Substitutions in a nanobody directed at phosphoenolpyruvate guanylyltransferase

The starting design is a nanobody (VHH) that sits across a helix and a neighboring strand of phosphoenolpyruvate guanylyltransferase from Rubrobacter xylanophilus. All structures and binding outcomes described here are computer predictions, not measurements.

Target sequence: MSVFAVVPVKELRGAKSRLGAVLDPVGRAGLTLHMLRRVVPALRGAGLRRVLVVSPDPAVLEEARLLGAAGLRQEGFGLNAALEEGRRRALEEGAGALLALPADLPLIEPADVAALLEVAGEGPCAVISPDDARSGTNALLLRPPGALPFSFGPGSFGVHLQAALRRGVRVRVCERPNVAFDLDSPEDLARLEASGGVQYRPRRA

Starting nanobody sequence: QLQLVESGGGLVQAGGSMRLSCAASRNIDNYVMGWHRQAPGKQRELVAKILEEYTVYADSVKGRFTISRDNTKNTVYLQMNSLKVEDTAVYYCAAESTQTWSKYWGQGTQVTVSS

Residues are numbered sequentially along each chain, not by an antibody scheme. Binder V32 in CDR1 and K49, L51, Y54, T55 and V56 in CDR2 cover the target helix from G158 to R166, while binder E52 forms a salt bridge with target loop residue R134. CDR3, from E96 to S102, follows target R170 and the strand that runs on to V173, largely through hydrogen bonds involving backbone atoms. Each mutant is made from, and compared with, the best design so far, called the incumbent.

The first mutant changes E to L at position 52 and E to G at position 53, and it comes out far behind in the prediction. Leucine cannot keep the salt bridge between binder E52 and target R134. Binder E53 has no stable target contact, although glycine there could loosen CDR2. The mutant cannot be placed reliably on the target, and the effects of the two substitutions cannot be separated.

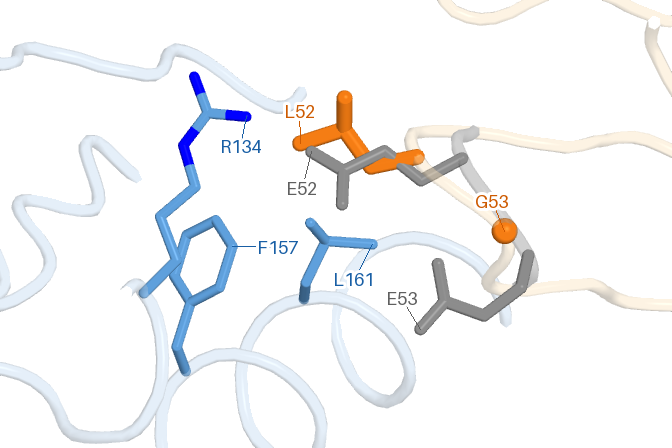
E to L at position 52 and E to G at position 53, with old side chains in gray, new ones in orange, and target R134, F157 and L161 in blue. The close-ups each come from a single predicted structure, whose polar contacts are dashed; a bond that most other predictions lack is treated as absent in the text.

With Q to E at position 99 and S to G at position 102, the modelled interface deteriorates sharply. In the starting design, binder Q99 hydrogen bonds to the backbone of target V173, and binder S102 has a backbone hydrogen bond with target R170. The mutant's binding position is uncertain. Glutamate lacks the amide hydrogens that glutamine can donate and glycine adds flexibility, so either might unsettle CDR3.

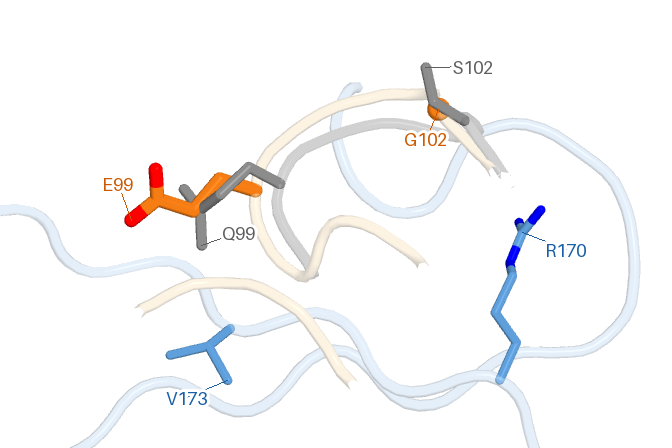
Q to E at position 99 and S to G at position 102, with target R170 and V173.

Changing Y to L at position 54 leaves the prediction about level, and the starting design stays the incumbent. The tyrosine rests against target G158 and L161, whereas leucine meets L161, Q162 and L165. Elsewhere, binder T98 and W101 lose their packing with target V173 and G123, respectively. This part of the helix appears to accept a nonaromatic partner.

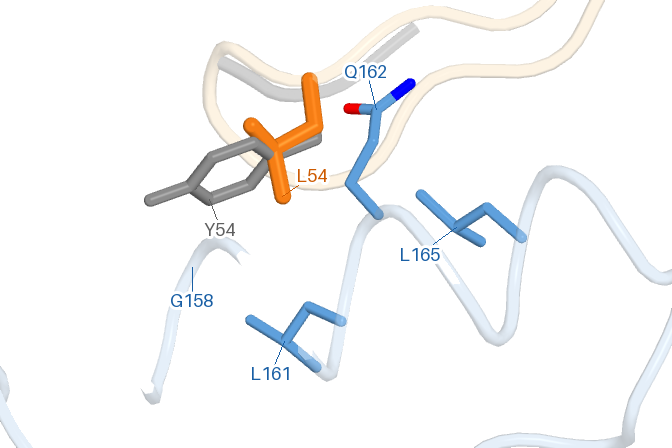
Y to L at position 54, beside target G158, L161, Q162 and L165.

A mutant combining V to Y at position 32 with E to Q at position 52 is far less likely to bind, by the model. No dependable arrangement of the complex emerges. Tyrosine may be too bulky where binder V32 touches target L165, and glutamine removes the charge that pairs with target R134, but neither explanation is tested alone.

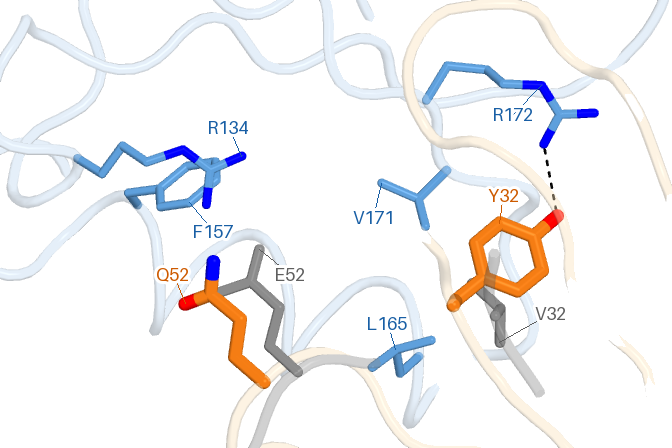
V to Y at position 32 and E to Q at position 52, with target R134, F157, L165, V171 and R172.

With T to G at position 100 and W to D at position 101, the modelled interface improves greatly. Binder W101 lies against target G123, C125, R170 and R172, and the aspartate that replaces it forms salt bridges with both arginines. Binder G100 keeps a backbone hydrogen bond with target R172, although backbone hydrogen bonds between CDR3 and target R170 are lost. A carboxylate plausibly suits this positive patch better than an indole ring, though the glycine may also contribute. Both substitutions enter the new incumbent.

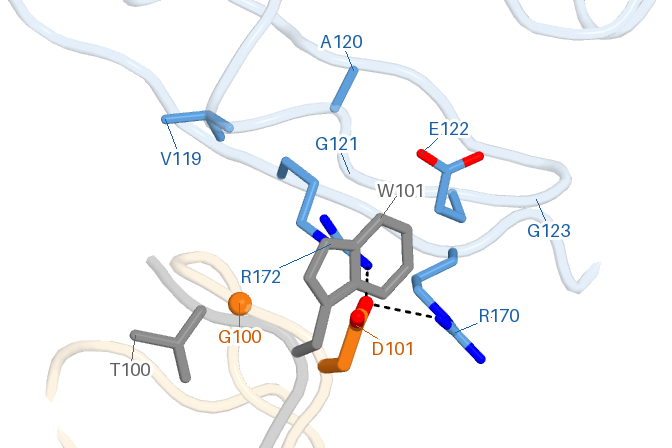
T to G at position 100 and W to D at position 101, with target V119 to G123, R170 and R172.

Substituting V to Q at position 56 makes the modelled interaction weaker, and valine is retained. Like valine, the glutamine contacts target L165 and R166, and it adds a hydrogen bond to target Q162. The contacts therefore do not explain the decline. One possibility is that restraining a flexible polar side chain and stripping it of water costs more than the new bond returns.

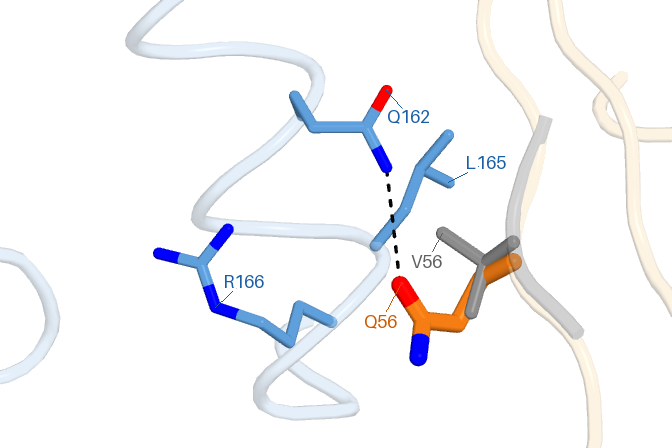
V to Q at position 56, beside target Q162, L165 and R166.

The mutant carrying V to Q at position 32 and D to W at position 101 falls far behind the incumbent in the prediction. Binder Q32 still touches target L165, but binder K49 loses its hold on that residue, and binder L51 moves from target L161 to L165 and V171. The restored tryptophan lies against target G123, R170 and R172 without the salt bridges. This fits a preference for aspartate at 101, although the disturbance along the helix may matter as well.

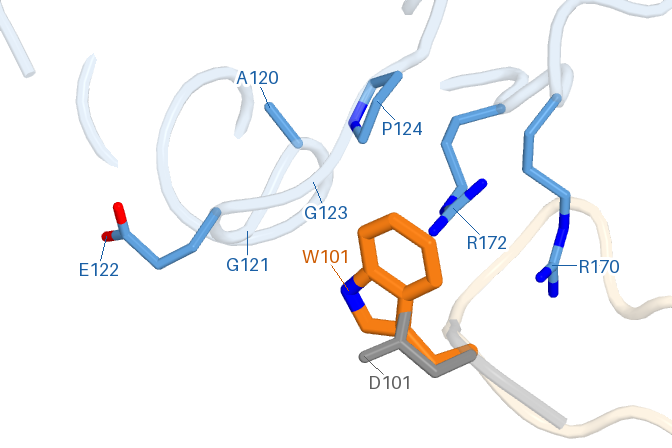
D to W at position 101, with target A120 to P124, R170 and R172.

After S to D at position 102, the modelled interface is essentially unchanged, and the substitution is not kept. Neither the incumbent's serine nor the aspartate engages the target consistently, though binder S97 gains a backbone hydrogen bond with target R172. Extra negative charge in CDR3 seems to offer little without a partner.

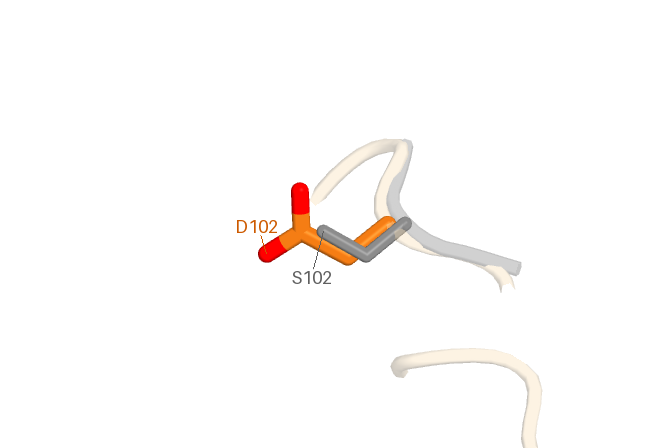
S to D at position 102, with no target residue close enough to be drawn.

Changing D to N at position 29 puts the mutant slightly ahead in the prediction, and it becomes the incumbent. The substitution removes a negative charge from CDR1, but neither residue makes a lasting contact with the target, so the contacts leave this small gain unexplained.

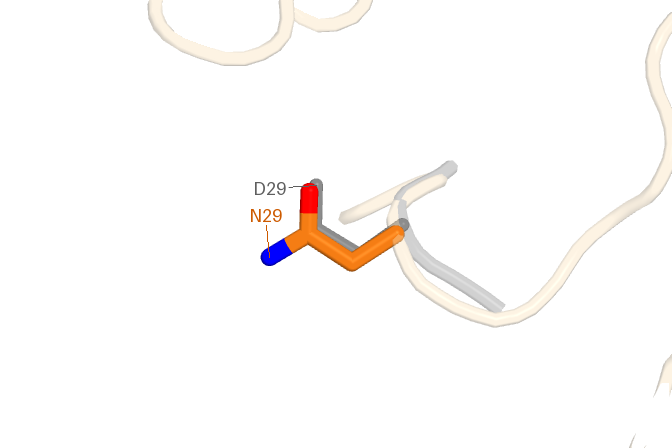
D to N at position 29, with no target residue within drawing range.

When T to E at position 55 accompanies Q to M at position 99, the modelled interaction gets much weaker. Binder T55 has a backbone hydrogen bond with target Q162, which glutamate only grazes. Methionine cannot reproduce the hydrogen bond from binder Q99 to the backbone of target V173 and merely brushes the strand. Binder D101 also loses its salt bridge with target R170. Weakened polar anchoring on both helix and strand is a likely cause, and neither substitution is kept.

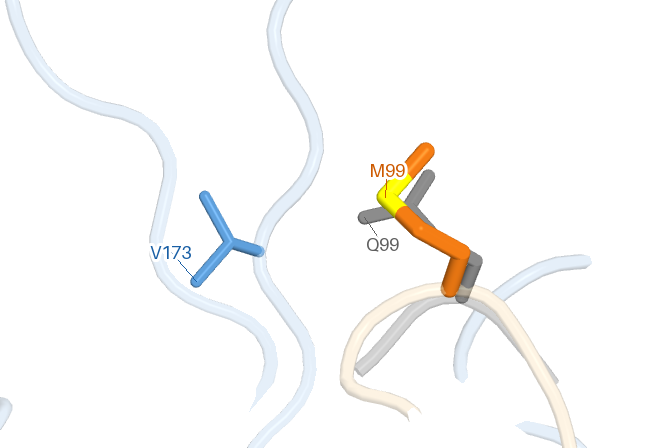
Q to M at position 99, beside target V173.

Pairing T to I at position 98 with Q to S at position 99 leaves the nanobody much less likely to bind, by the model, so the incumbent stands. Binder T98 sits against target V173 and shares a backbone-to-backbone hydrogen bond with it. The mutant has no trustworthy placement to compare. Serine may be too short to reach the target backbone as Q99 does, and the larger isoleucine may disturb the close approach of the chains.

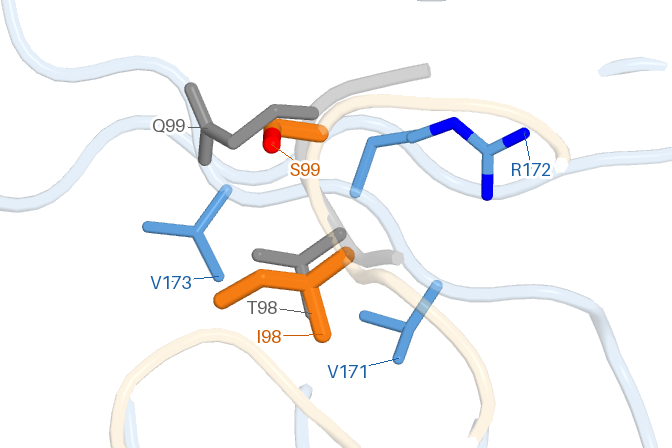
T to I at position 98 and Q to S at position 99, with target V171, R172 and V173.

With Y to N at position 54 and G to S at position 100, the modelled interface improves slightly, and both substitutions are carried forward. Asparagine touches target Q162 in place of G158 and L161, while serine preserves the backbone hydrogen bond with target R172. Serine might steady CDR3 relative to glycine, but the gain cannot be assigned to either position.

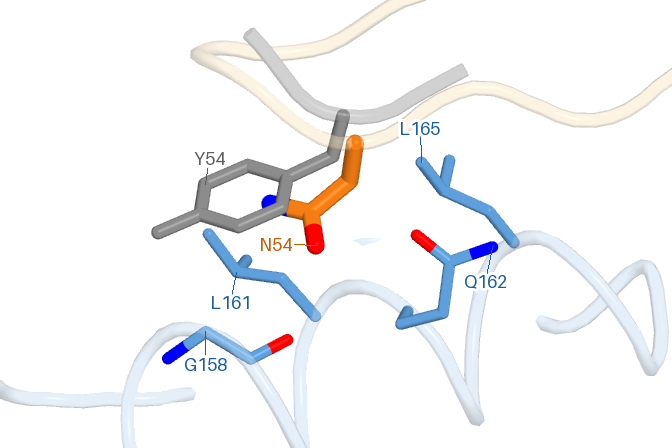
Y to N at position 54, with target G158, L161, Q162 and L165.

The next mutant changes E to W at position 52 and N to Y at position 54, and the modelled interaction gets stronger. Binder E52 pairs with target R134 and touches L161. Tryptophan gives up the salt bridge but spreads across target R134, F157, L161 and V173, while the returning tyrosine again covers G158 and L161. Binder E96 also regains a salt bridge with target R170. The indole probably fills a largely hydrophobic surface between helix and strand, although its effect is not isolated. A charge at 52 is evidently dispensable in this setting, and the mutant becomes the incumbent.

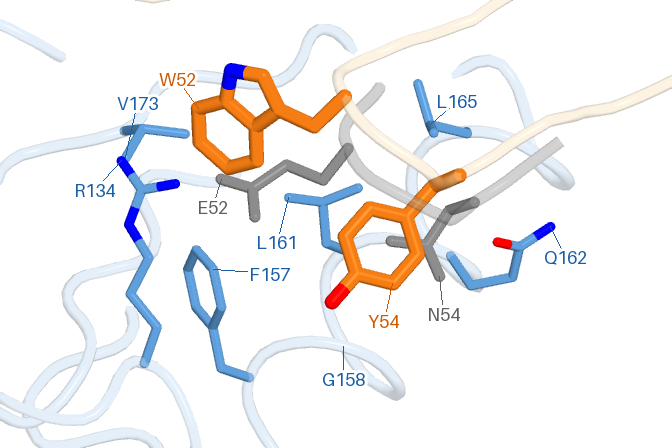
E to W at position 52 and N to Y at position 54, with target residues including R134, F157, G158, L161 and V173.

Combining S to Q at position 100 with D to H at position 101 gives a mutant that comes out behind in the prediction and is set aside. Histidine hydrogen bonds to target R172 and to the backbone of A120 and E122, and it leans on G121. However, the salt bridge from binder D101 to target R172 disappears, and target R170 loses its salt bridge with binder E96 along with backbone hydrogen bonds to CDR3. The new contacts apparently do not make up for these losses.

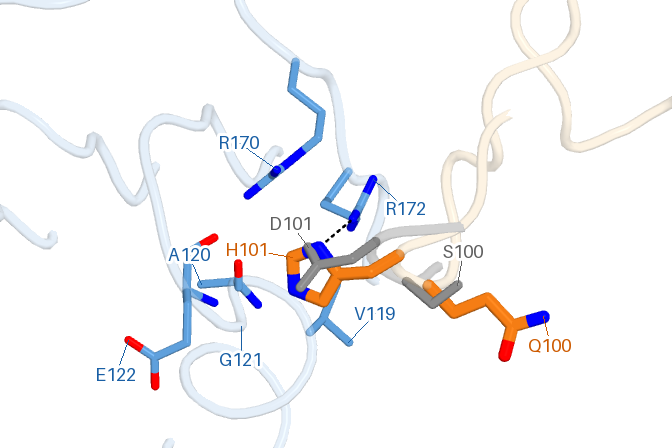
S to Q at position 100 and D to H at position 101, with target V119 to E122, R170 and R172.

With Q to E at position 99 and S to T at position 100, the modelled interface deteriorates, leaving the incumbent in place. Glutamate loses the hydrogen bond to the backbone of target V173 and makes only glancing contact with R172. Target R170 trades its salt bridge with binder E96 for one with D101, and binder K62 comes near the similarly charged target R166. The result again suggests a need for glutamine at 99, although threonine may share responsibility.

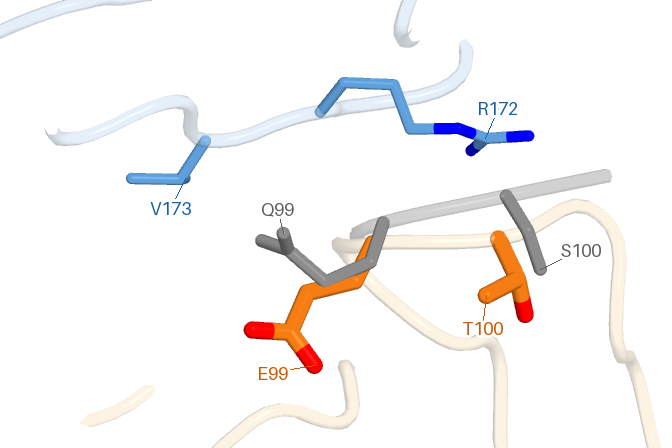
Q to E at position 99 and S to T at position 100, beside target R172 and V173.

The mutant with K to I at position 49 and T to F at position 98 is far less likely to bind, by the model, and is not kept. Isoleucine still touches target L165 but cannot donate lysine's hydrogen bond to its backbone. Phenylalanine retains the contacts with target V173, yet the nanobody shifts on the target. Binder V32 leaves target L165, binder L51 and W52 leave target L161, and W52 reaches target P130 and E175. Either the lost anchor or the added bulk could cause this displacement.

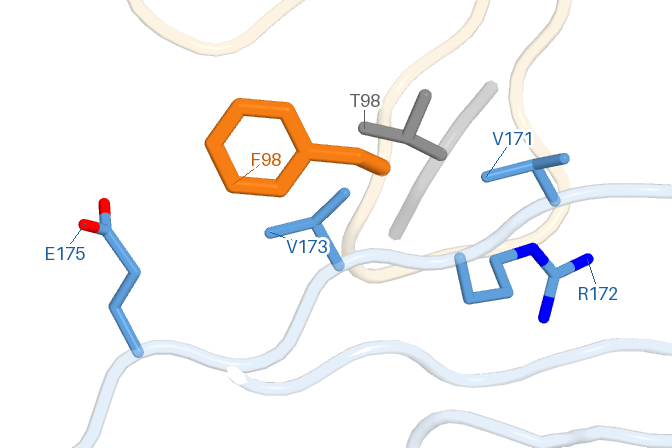
T to F at position 98, with target V171, R172, V173 and E175.

The best design overall is the incumbent established by E to W at position 52 and N to Y at position 54, and it comes out far ahead of the start in the prediction, with a confidently modelled interface. Its net substitutions are D to N at position 29, E to W at position 52, T to S at position 100 and W to D at position 101.

Final nanobody sequence: QLQLVESGGGLVQAGGSMRLSCAASRNINNYVMGWHRQAPGKQRELVAKILWEYTVYADSVKGRFTISRDNTKNTVYLQMNSLKVEDTAVYYCAAESTQSDSKYWGQGTQVTVSS

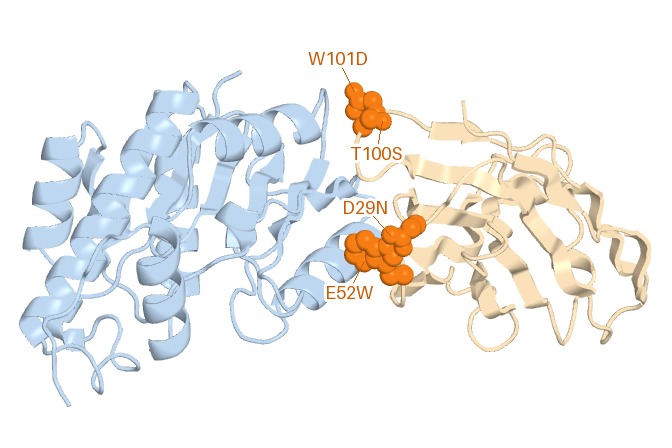
The whole final complex, with the target in pale blue, the binder in pale orange and the side chains that differ from the start as orange spheres.

Along the target helix, the predictions favor compact hydrophobic side chains at binder positions 32 and 56, alongside the unvaried L51, with K49 and T55 providing hydrogen bonds. They favor a large aromatic residue at 52, seen together with Y54, to span target R134, F157, L161 and V173. Binder position 54 itself appears tolerant. Along the strand, they favor a small threonine at binder position 98 and a glutamine at 99 that can reach the backbone of target V173. Facing target R170 and R172, the preferred arrangement has acidic binder residues at 96 and 101 and a small residue at 100.

The predictions disfavor glutamine at binder position 56, and they disfavor mutants that enlarge 32 or 98, replace K49, T55 or Q99, put leucine or glutamine at 52, or exchange D101 for a ring side chain. Apart from position 56, these cautions rest on paired substitutions, so they apply more firmly to the combinations than to any single residue.